The target is a DUF6965 domain-containing protein from Bacteroidaceae.

Target sequence: MKKIEKKVYTVEEVDELKKWFDNQTLPQSMQINSSAYSPDLKDTVAMLFEQAYICCNNPKMQGCLLLLENIKKNLEEKKGIE

Starting nanobody, numbered sequentially along the chain: DVQLVESGGGLVQAGGSLGLSCAASGTIYFIYVAGWYRQAPGKQREMVATSRSNGSTNYADSAKGRFTISRDNAKNTVYLQMNSLKPEDTAVYYCNYKTLDINVRKLDYWGQGTQVTVSS

Backbone model:
């Protein structure tokens, strides 16, 4: 099992992440890996950002930001975005 | 793996109060809905209260005005304050977490339950 990477997002880092997502044409669904599928990607991203601004600067509440980074990583890999 | 453990159940006289809590072991990234359900002997499990990540709550008619759900997202903990208890509230109470894992899959966890008994 992978240990959680300890990163605490600042509001500025959340803003940067939000700007990145706002510039994407998000698919309705996304295959994350061979065994995982996100059927409500747009709604999930919106829900995660709703919480992200509450969670920033709080080391115990970084789960939603880790999920957003994982979605971003998968979108970049599928699109070849640097 | 994630395990949910309820606490705070017990025996209480009618008109009394109990506070339930639900603690999680293991790693939880995001709980999009947390809830309390109950099951009395010979009856189906029923929703008592739910709390969405955005703070909105929903209550069964039998709980409205007497029960309050709250959550502490930093601790991955959900609470149920039960006031003005009645004998018909006697049941095993279960917490339920609807979560997203690191791969953004929806996973559903249930606790083993805590007994609440309200004497007349």
């Amino acid at each position: 099992m992978k240990k959680i990477e300890k990163k605490v997002y600042t509001v500025e880092e959340v803003d940067e992440l939000k700007k990145w997502f706002d510039n994407q044409t998000l698919p309705q669904s996304m295959q994350i890996n061979s065994s995982a599928y996100s059927p409500d990607l747009k709604d999930t991203v919106a829900m995660l950002f709703e919480q992200a601004y509450i969670c920033c600067n709080n080391p115990k509440m970084q789960g939603c930001l880790l999920l957003l980074e994982n979605i971003k990583k998968n979108l970049e890999e599928k699109k070849g975005i640097e | 793996d994630v395990q949910l453990v309820e606490s705070g159940g017990g025996l209480v006289q009618a008109g009394g109060s109990l506070g339930l809590s639900c603690a999680a072991s293991g790693t939880i990234y995001f709980i999009y809905v947390a809830g309390w359900y109950r099951q009395a002997p010979g009856k189906q499990r029923e929703m008592v209260a739910t709390s969405r990540s955005n703070g909105s709550t929903n209550y069964a008619d039998s709980a409205k005005g007497r029960f309050t759900i709250s959550r502490d997202n930093a601790k991955n903990t959900v609470y149920l304050q039960m006031n003005s208890l009645k004998p018909e509230d006697t049941a095993v109470y279960y917490c339920n977490y609807k979560t997203l894992d690191i791969n953004v899959r929806k996973l559903d966890y249930w606790g083993q339950g805590t007994q609440v008994t309200v004497s007349s």

All structures and binding outcomes here are predictions from modeled interfaces, not measurements.

## Mutant 1

S53R and D101Y replace binder residues that only graze the target: S53 in CDR2 at M47 and Q51, and D101 in CDR3 at L67. With these swaps, the binder is predicted to suffer a large loss of binding. No reliable pose emerges, so crowding by the larger side chains is only a guess.

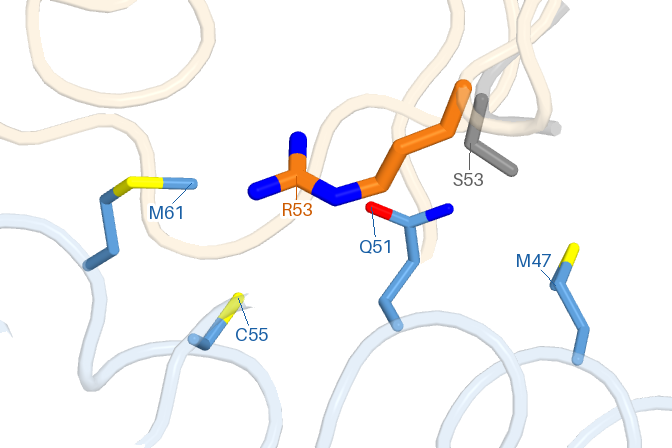
S53R overlaid on the baseline pose near target M47 and Q51, with the old side chain gray, the new one orange and target residues blue. Only one of the repeated predictions is pictured each time, with dashes for its possible hydrogen bonds; the description keeps to bonds found in a majority of the models.

## Mutant 2

Y29A removes a CDR1 ring resting on target G63, L66 and L67, while L100N replaces a CDR3 leucine touching L67. Versus the baseline, still the starting design, predicted binding is far worse. The pose is uncertain, but both swaps plausibly leave a hydrophobic helix surface less covered.

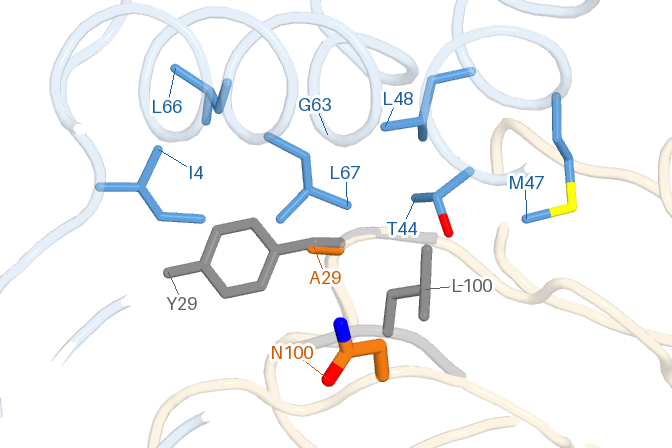
Y29A and L100N overlaid on the baseline pose near target G63, L66 and L67.

## Mutant 3

D101Y is paired with N103A, at a CDR3 residue brushing target I32, A36 and N70. The mutant is predicted to bind much less tightly than the baseline. It cannot be placed reliably, and the faint original contacts do not explain the loss.

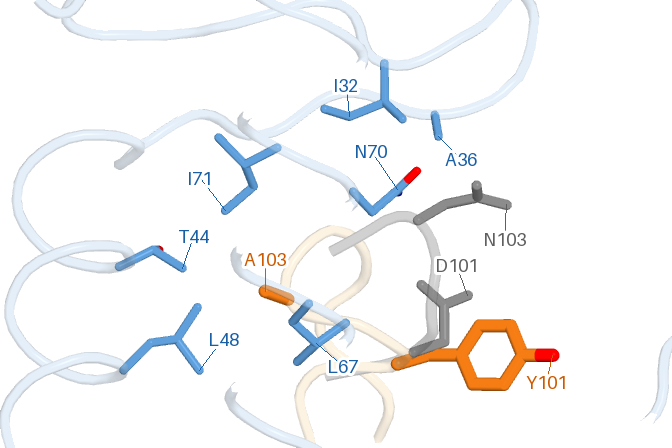
D101Y and N103A overlaid on the baseline pose near target I32, A36, L67 and N70.

## Mutant 4

Y29L changes the ring over target G63, L66 and L67, and I102P changes a CDR3 residue whose backbone hydrogen-bonds to target N70. The modeled complex is weaker than the baseline. Its geometry is unresolved, though proline lacks an amide hydrogen and restricts the backbone, which could disrupt that bond.

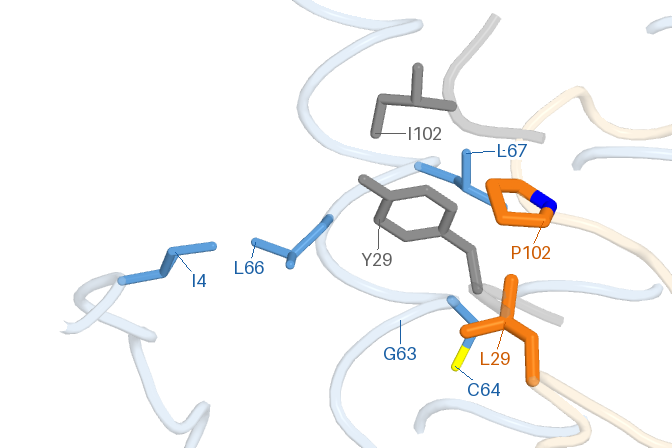
Y29L and I102P near target G63, L66 and L67.

## Mutant 5

Y29M alters the same tyrosine, and N103L alters the light contact with target I32, A36 and N70. These swaps bring a large predicted loss of binding. No dependable pose results; flexible methionine may be a poor substitute for a flat ring.

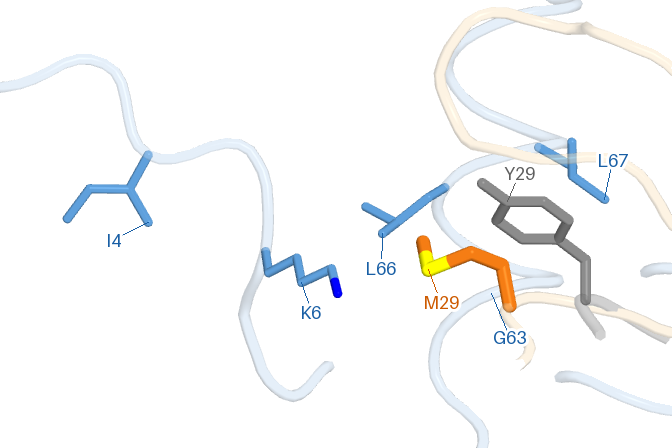
Y29M near target G63, L66 and L67.

## Mutant 6

Y29T shortens the side chain over target G63, L66 and L67, and N54D charges a CDR2 residue grazing target E50. Against the baseline, the pair is predicted to bind worse. The pose is uncertain, but lost packing and repulsion from E50 are both possible.

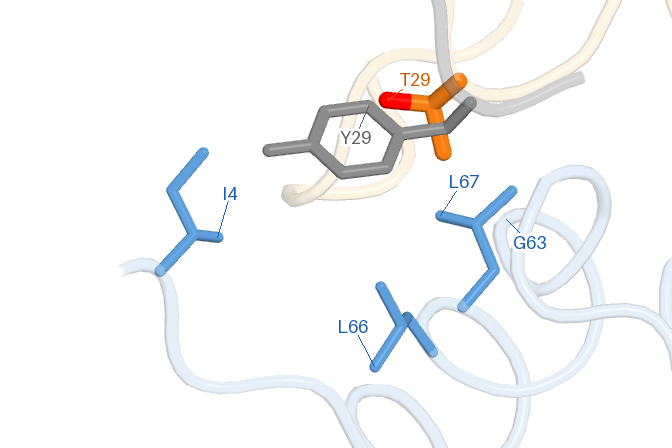
Y29T near target G63, L66 and L67.

## Mutant 7

F30W enlarges a CDR1 ring lying against target M47, L48 and Q51. It comes with S53D, beside M47 and Q51, and I102N, at the backbone bond to N70. Predicted binding is far weaker than the baseline's. With no credible pose, added bulk at 30, an acid near target E50 and polarity at 102 all remain suspects.

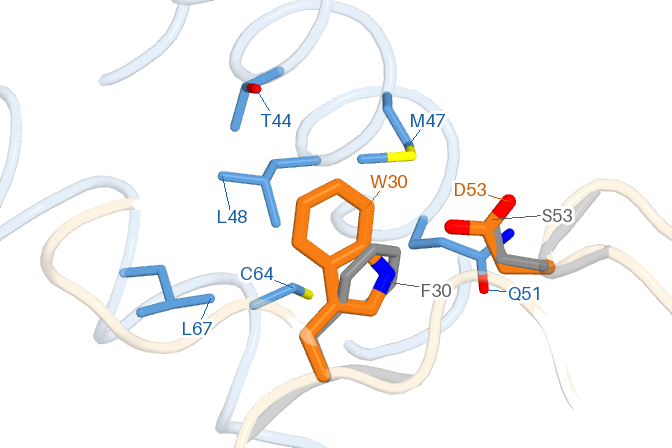
F30W and S53D overlaid on the baseline pose near target M47, L48 and Q51.

## Mutant 8

Y29F removes the hydroxyl from the ring over target G63, L66 and L67. Y32W enlarges a CDR1 residue touching target M47, and V104Q replaces a CDR3 valine against target I71. The complex is computed to be weaker than the baseline. Its pose is unreliable, though glutamine probably suits I71 poorly.

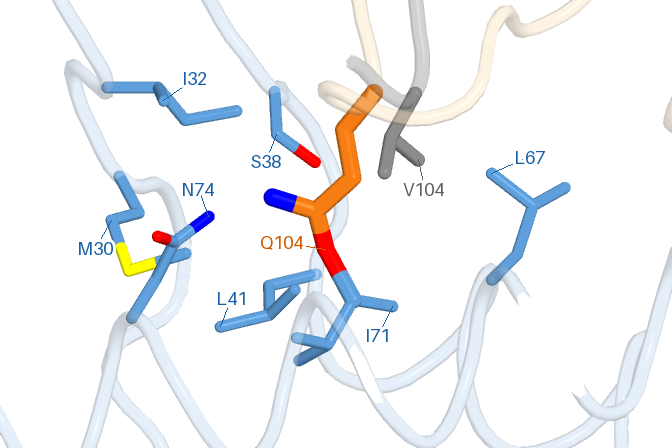
V104Q near target I32, L41 and I71.

## Mutant 9

S53H, L100I and V104L change the light contact with target M47 and Q51, the contact with L67 and the contact with I71, respectively. Together they give a predicted improvement in binding and become the baseline.

Binder H53 lies against M47 and hydrogen-bonds to E50, I100 keeps L67, and L104 reaches I32 and S38 as well as I71. Binder I102 also gains packing against N70. Fuller hydrophobic coverage and the new hydrogen bond probably help, but no swap can be credited alone.

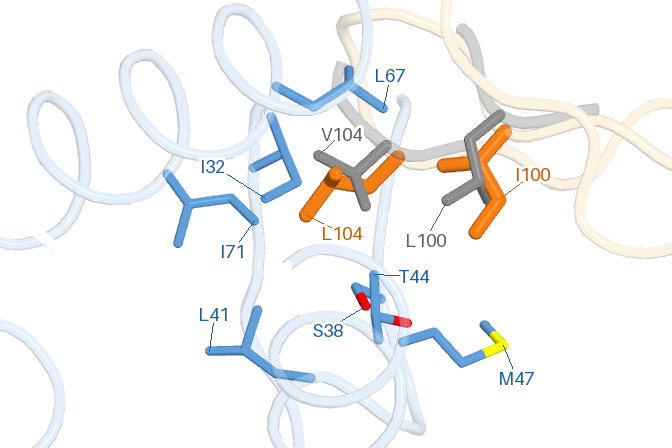
V104L and L100I near target I32, S38, L67 and I71.

## Mutant 10

F30M replaces the ring against target M47, L48 and Q51, and Y32F trims the tyrosine touching M47. Versus the new baseline, predicted binding is worse. Both residues keep those partners, so the contacts do not explain the decline.

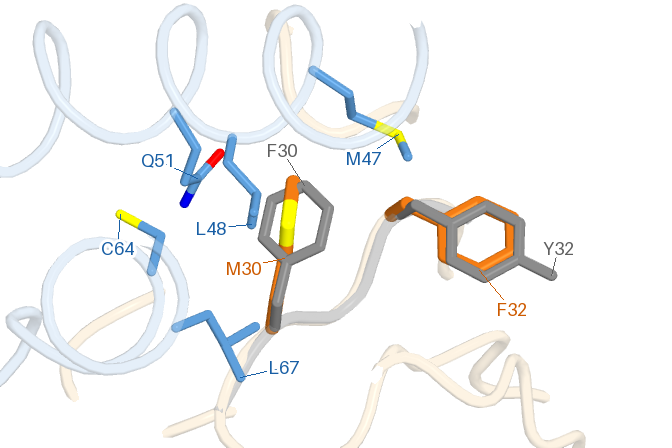
F30M and Y32F near target M47, L48 and Q51.

## Mutant 11

D101N neutralizes the aspartate grazing target L67, and L104E replaces the leucine against target I32, S38 and I71. The mutant is expected to bind far less tightly than the baseline. No firm pose emerges, but burying a charge between isoleucines is likely costly, in keeping with the earlier glutamine result.

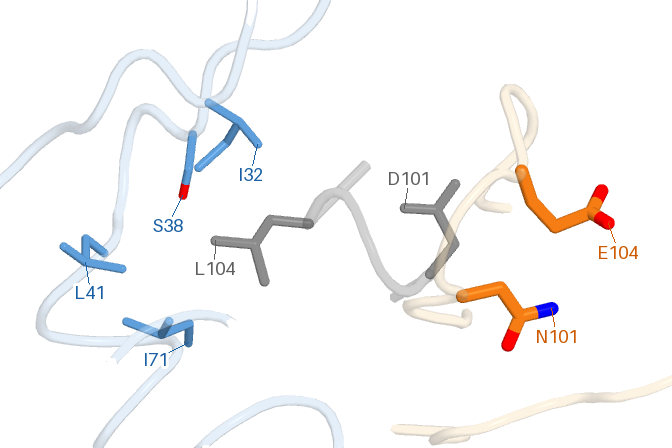
L104E and D101N overlaid on the baseline pose near target I32, S38 and I71.

## Mutant 12

F30L shrinks the residue against target M47, L48 and Q51, while N103D charges one brushing target I32 and N33. The modeled complex is tighter than the baseline, and both swaps are kept.

Binder L30 retains M47 and L48 but releases Q51, and D103 has no persistent partner. The pose shifts: the backbone of framework N73 hydrogen-bonds to target Q51, framework N76 replaces A74 against target M61, and binder I102 gains target L66. Compact leucine may permit this closer seating, although D103 could also contribute.

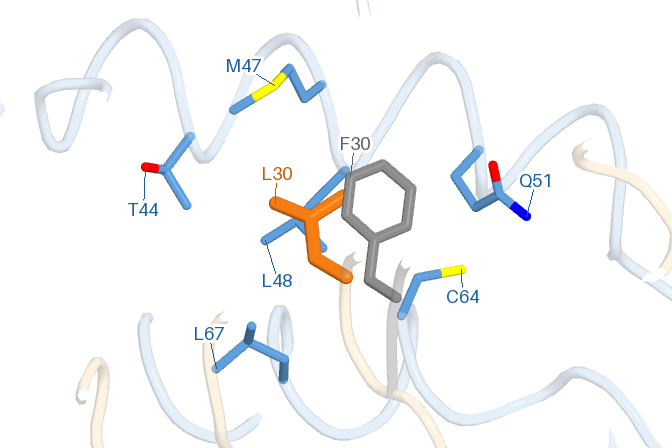
F30L near target M47, L48 and Q51.

## Mutant 13

Y32P removes a ring now touching target Y37, P39 and M47, and K106S shortens a CDR3 lysine with no persistent contact. The predicted result is improved binding, and this mutant becomes the baseline.

Binder P32 keeps only M47, and S106 grazes P39. Binder D103 gains target I32, while L104 loses target L41. These contacts do not clearly explain the gain; proline may stiffen CDR1 or leave room for the target's loop.

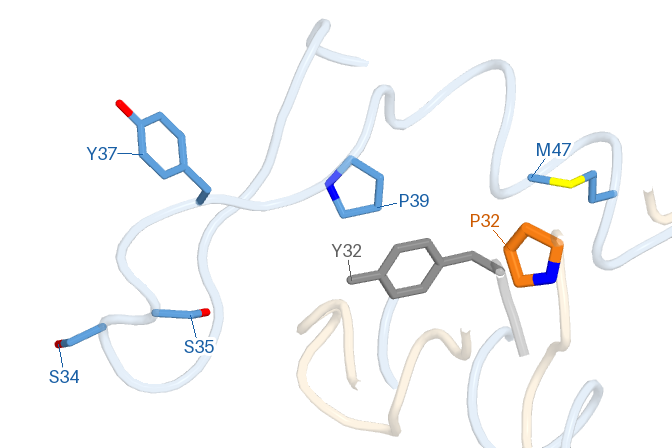
Y32P near target Y37, P39 and M47.

## Mutant 14

I102T changes a residue that touches target L66, L67 and N70 and bonds to N70 through its backbone. L104I reshapes one against target M30, I32, L67 and I71. Versus the baseline, predicted binding is far worse.

Binder T102 keeps only the backbone bond, I104 trades L67 for P39, and D103 loses I32. Reduced coverage of the target's leucines is the likely cause.

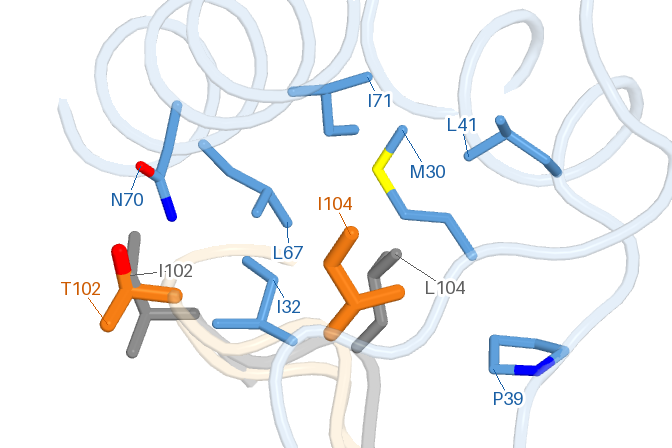
I102T and L104I near target I32, L67, N70 and I71.

## Mutant 15

L30F restores the ring at a position touching target M47 and L48, and S106G removes a side chain grazing target P39. The mutant is predicted to bind much less tightly than the baseline.

The pose shifts, with binder F30 regaining Q51, G106 brushing Y37 and I100 gaining L67. However, binder H53 loses a hydrogen bond to Q51, and D103 loses I32. The ring may obstruct the seating that leucine allows, though glycine could also loosen CDR3.

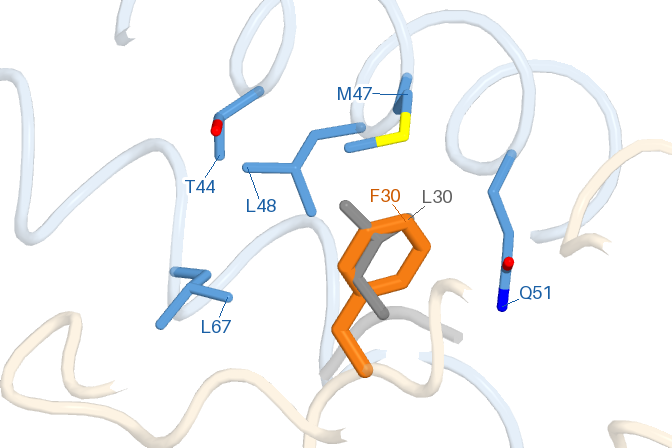
L30F near target M47, L48 and Q51.

## Mutant 16

Y29N, P32V and I100L replace residues touching, respectively, the target's G63, L66 and L67 patch, M47 and P39. The modeled complex is weaker than the baseline.

Binder N29 touches G63 and L67 and hydrogen-bonds to the backbone of G63 and C64, but loses L66. V32 has no lasting contact, L100 moves to target T44, and D103 gains a hydrogen bond to target N70. The new polar bonds apparently do not repay the lost hydrophobic packing.

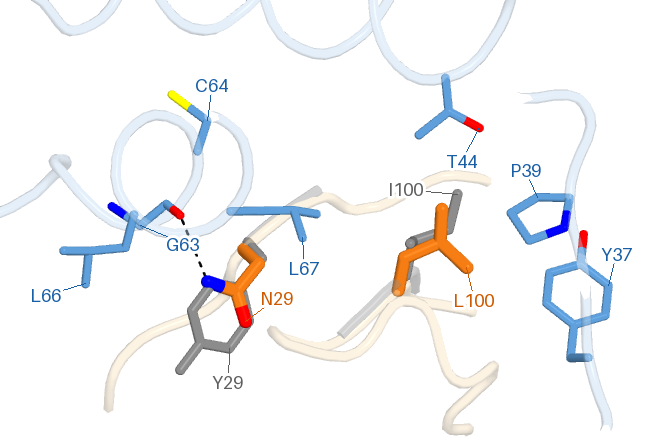
Y29N and I100L near target P39, T44, G63 and L67.

## Mutant 17

D101A trims the residue grazing target L67, and I102E charges the one against target L66, L67 and N70. The pair brings a large predicted loss of binding.

Binder A101 still grazes L67, while E102 keeps only the backbone bond to N70. Binder R105 takes over target I32 from D103. As with threonine, the bond alone seems insufficient without isoleucine's packing.

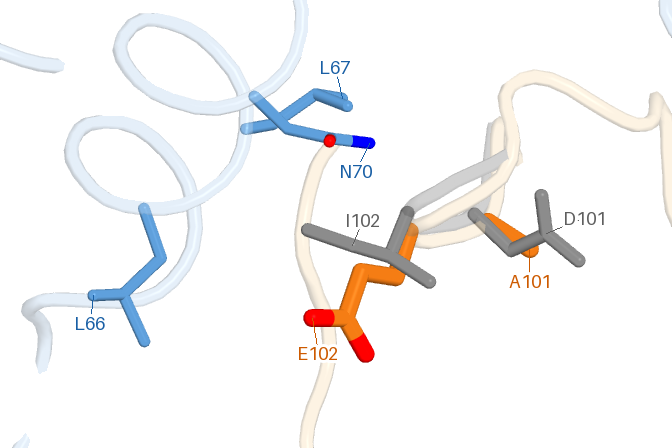
D101A and I102E near target L66, L67 and N70.

## The resulting design

Mutant 13 is the best design, carrying F30L, Y32P, S53H, L100I, N103D, V104L and K106S. Its interface is modeled confidently, and its predicted binding is far better than the starting nanobody's.

Final sequence: DVQLVESGGGLVQAGGSLGLSCAASGTIYLIPVAGWYRQAPGKQREMVATSRHNGSTNYADSAKGRFTISRDNAKNTVYLQMNSLKPEDTAVYYCNYKTIDIDLRSLDYWGQGTQVTVSS

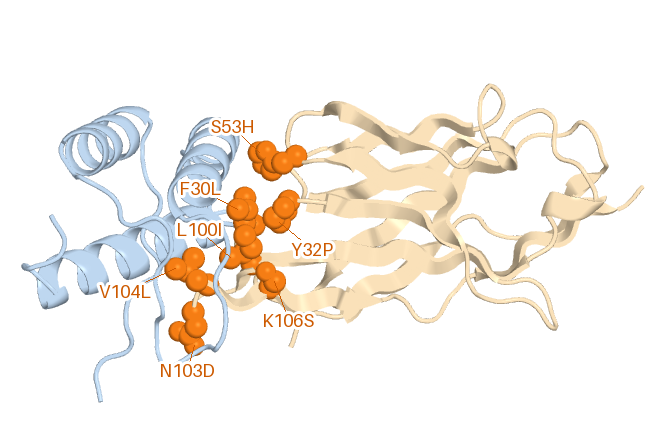
The final complex, with the target pale blue, the binder pale orange and the changed side chains as orange spheres.

The predictions favor hydrophobic coverage of the target's helices: binder tyrosine 29 over G63, L66 and L67, isoleucine 102 against L66, L67 and N70, and leucine 104 among M30, I32, L67 and I71. Compact nonpolar residues suit the rest, with leucine 30 against target M47 and L48, proline 32 against M47 and isoleucine 100 against P39.

Favored polar contacts complement this packing. Binder H53 hydrogen-bonds to target E50 and Q51, D103 to target N33 and S35, and the backbones of N73 and I102 to target Q51 and N70, respectively.

The predictions disfavor replacing binder Y29 or D101, polar side chains at 102 or 104, and large rings at 30. Because every mutant combines swaps, each of these preferences remains an inference.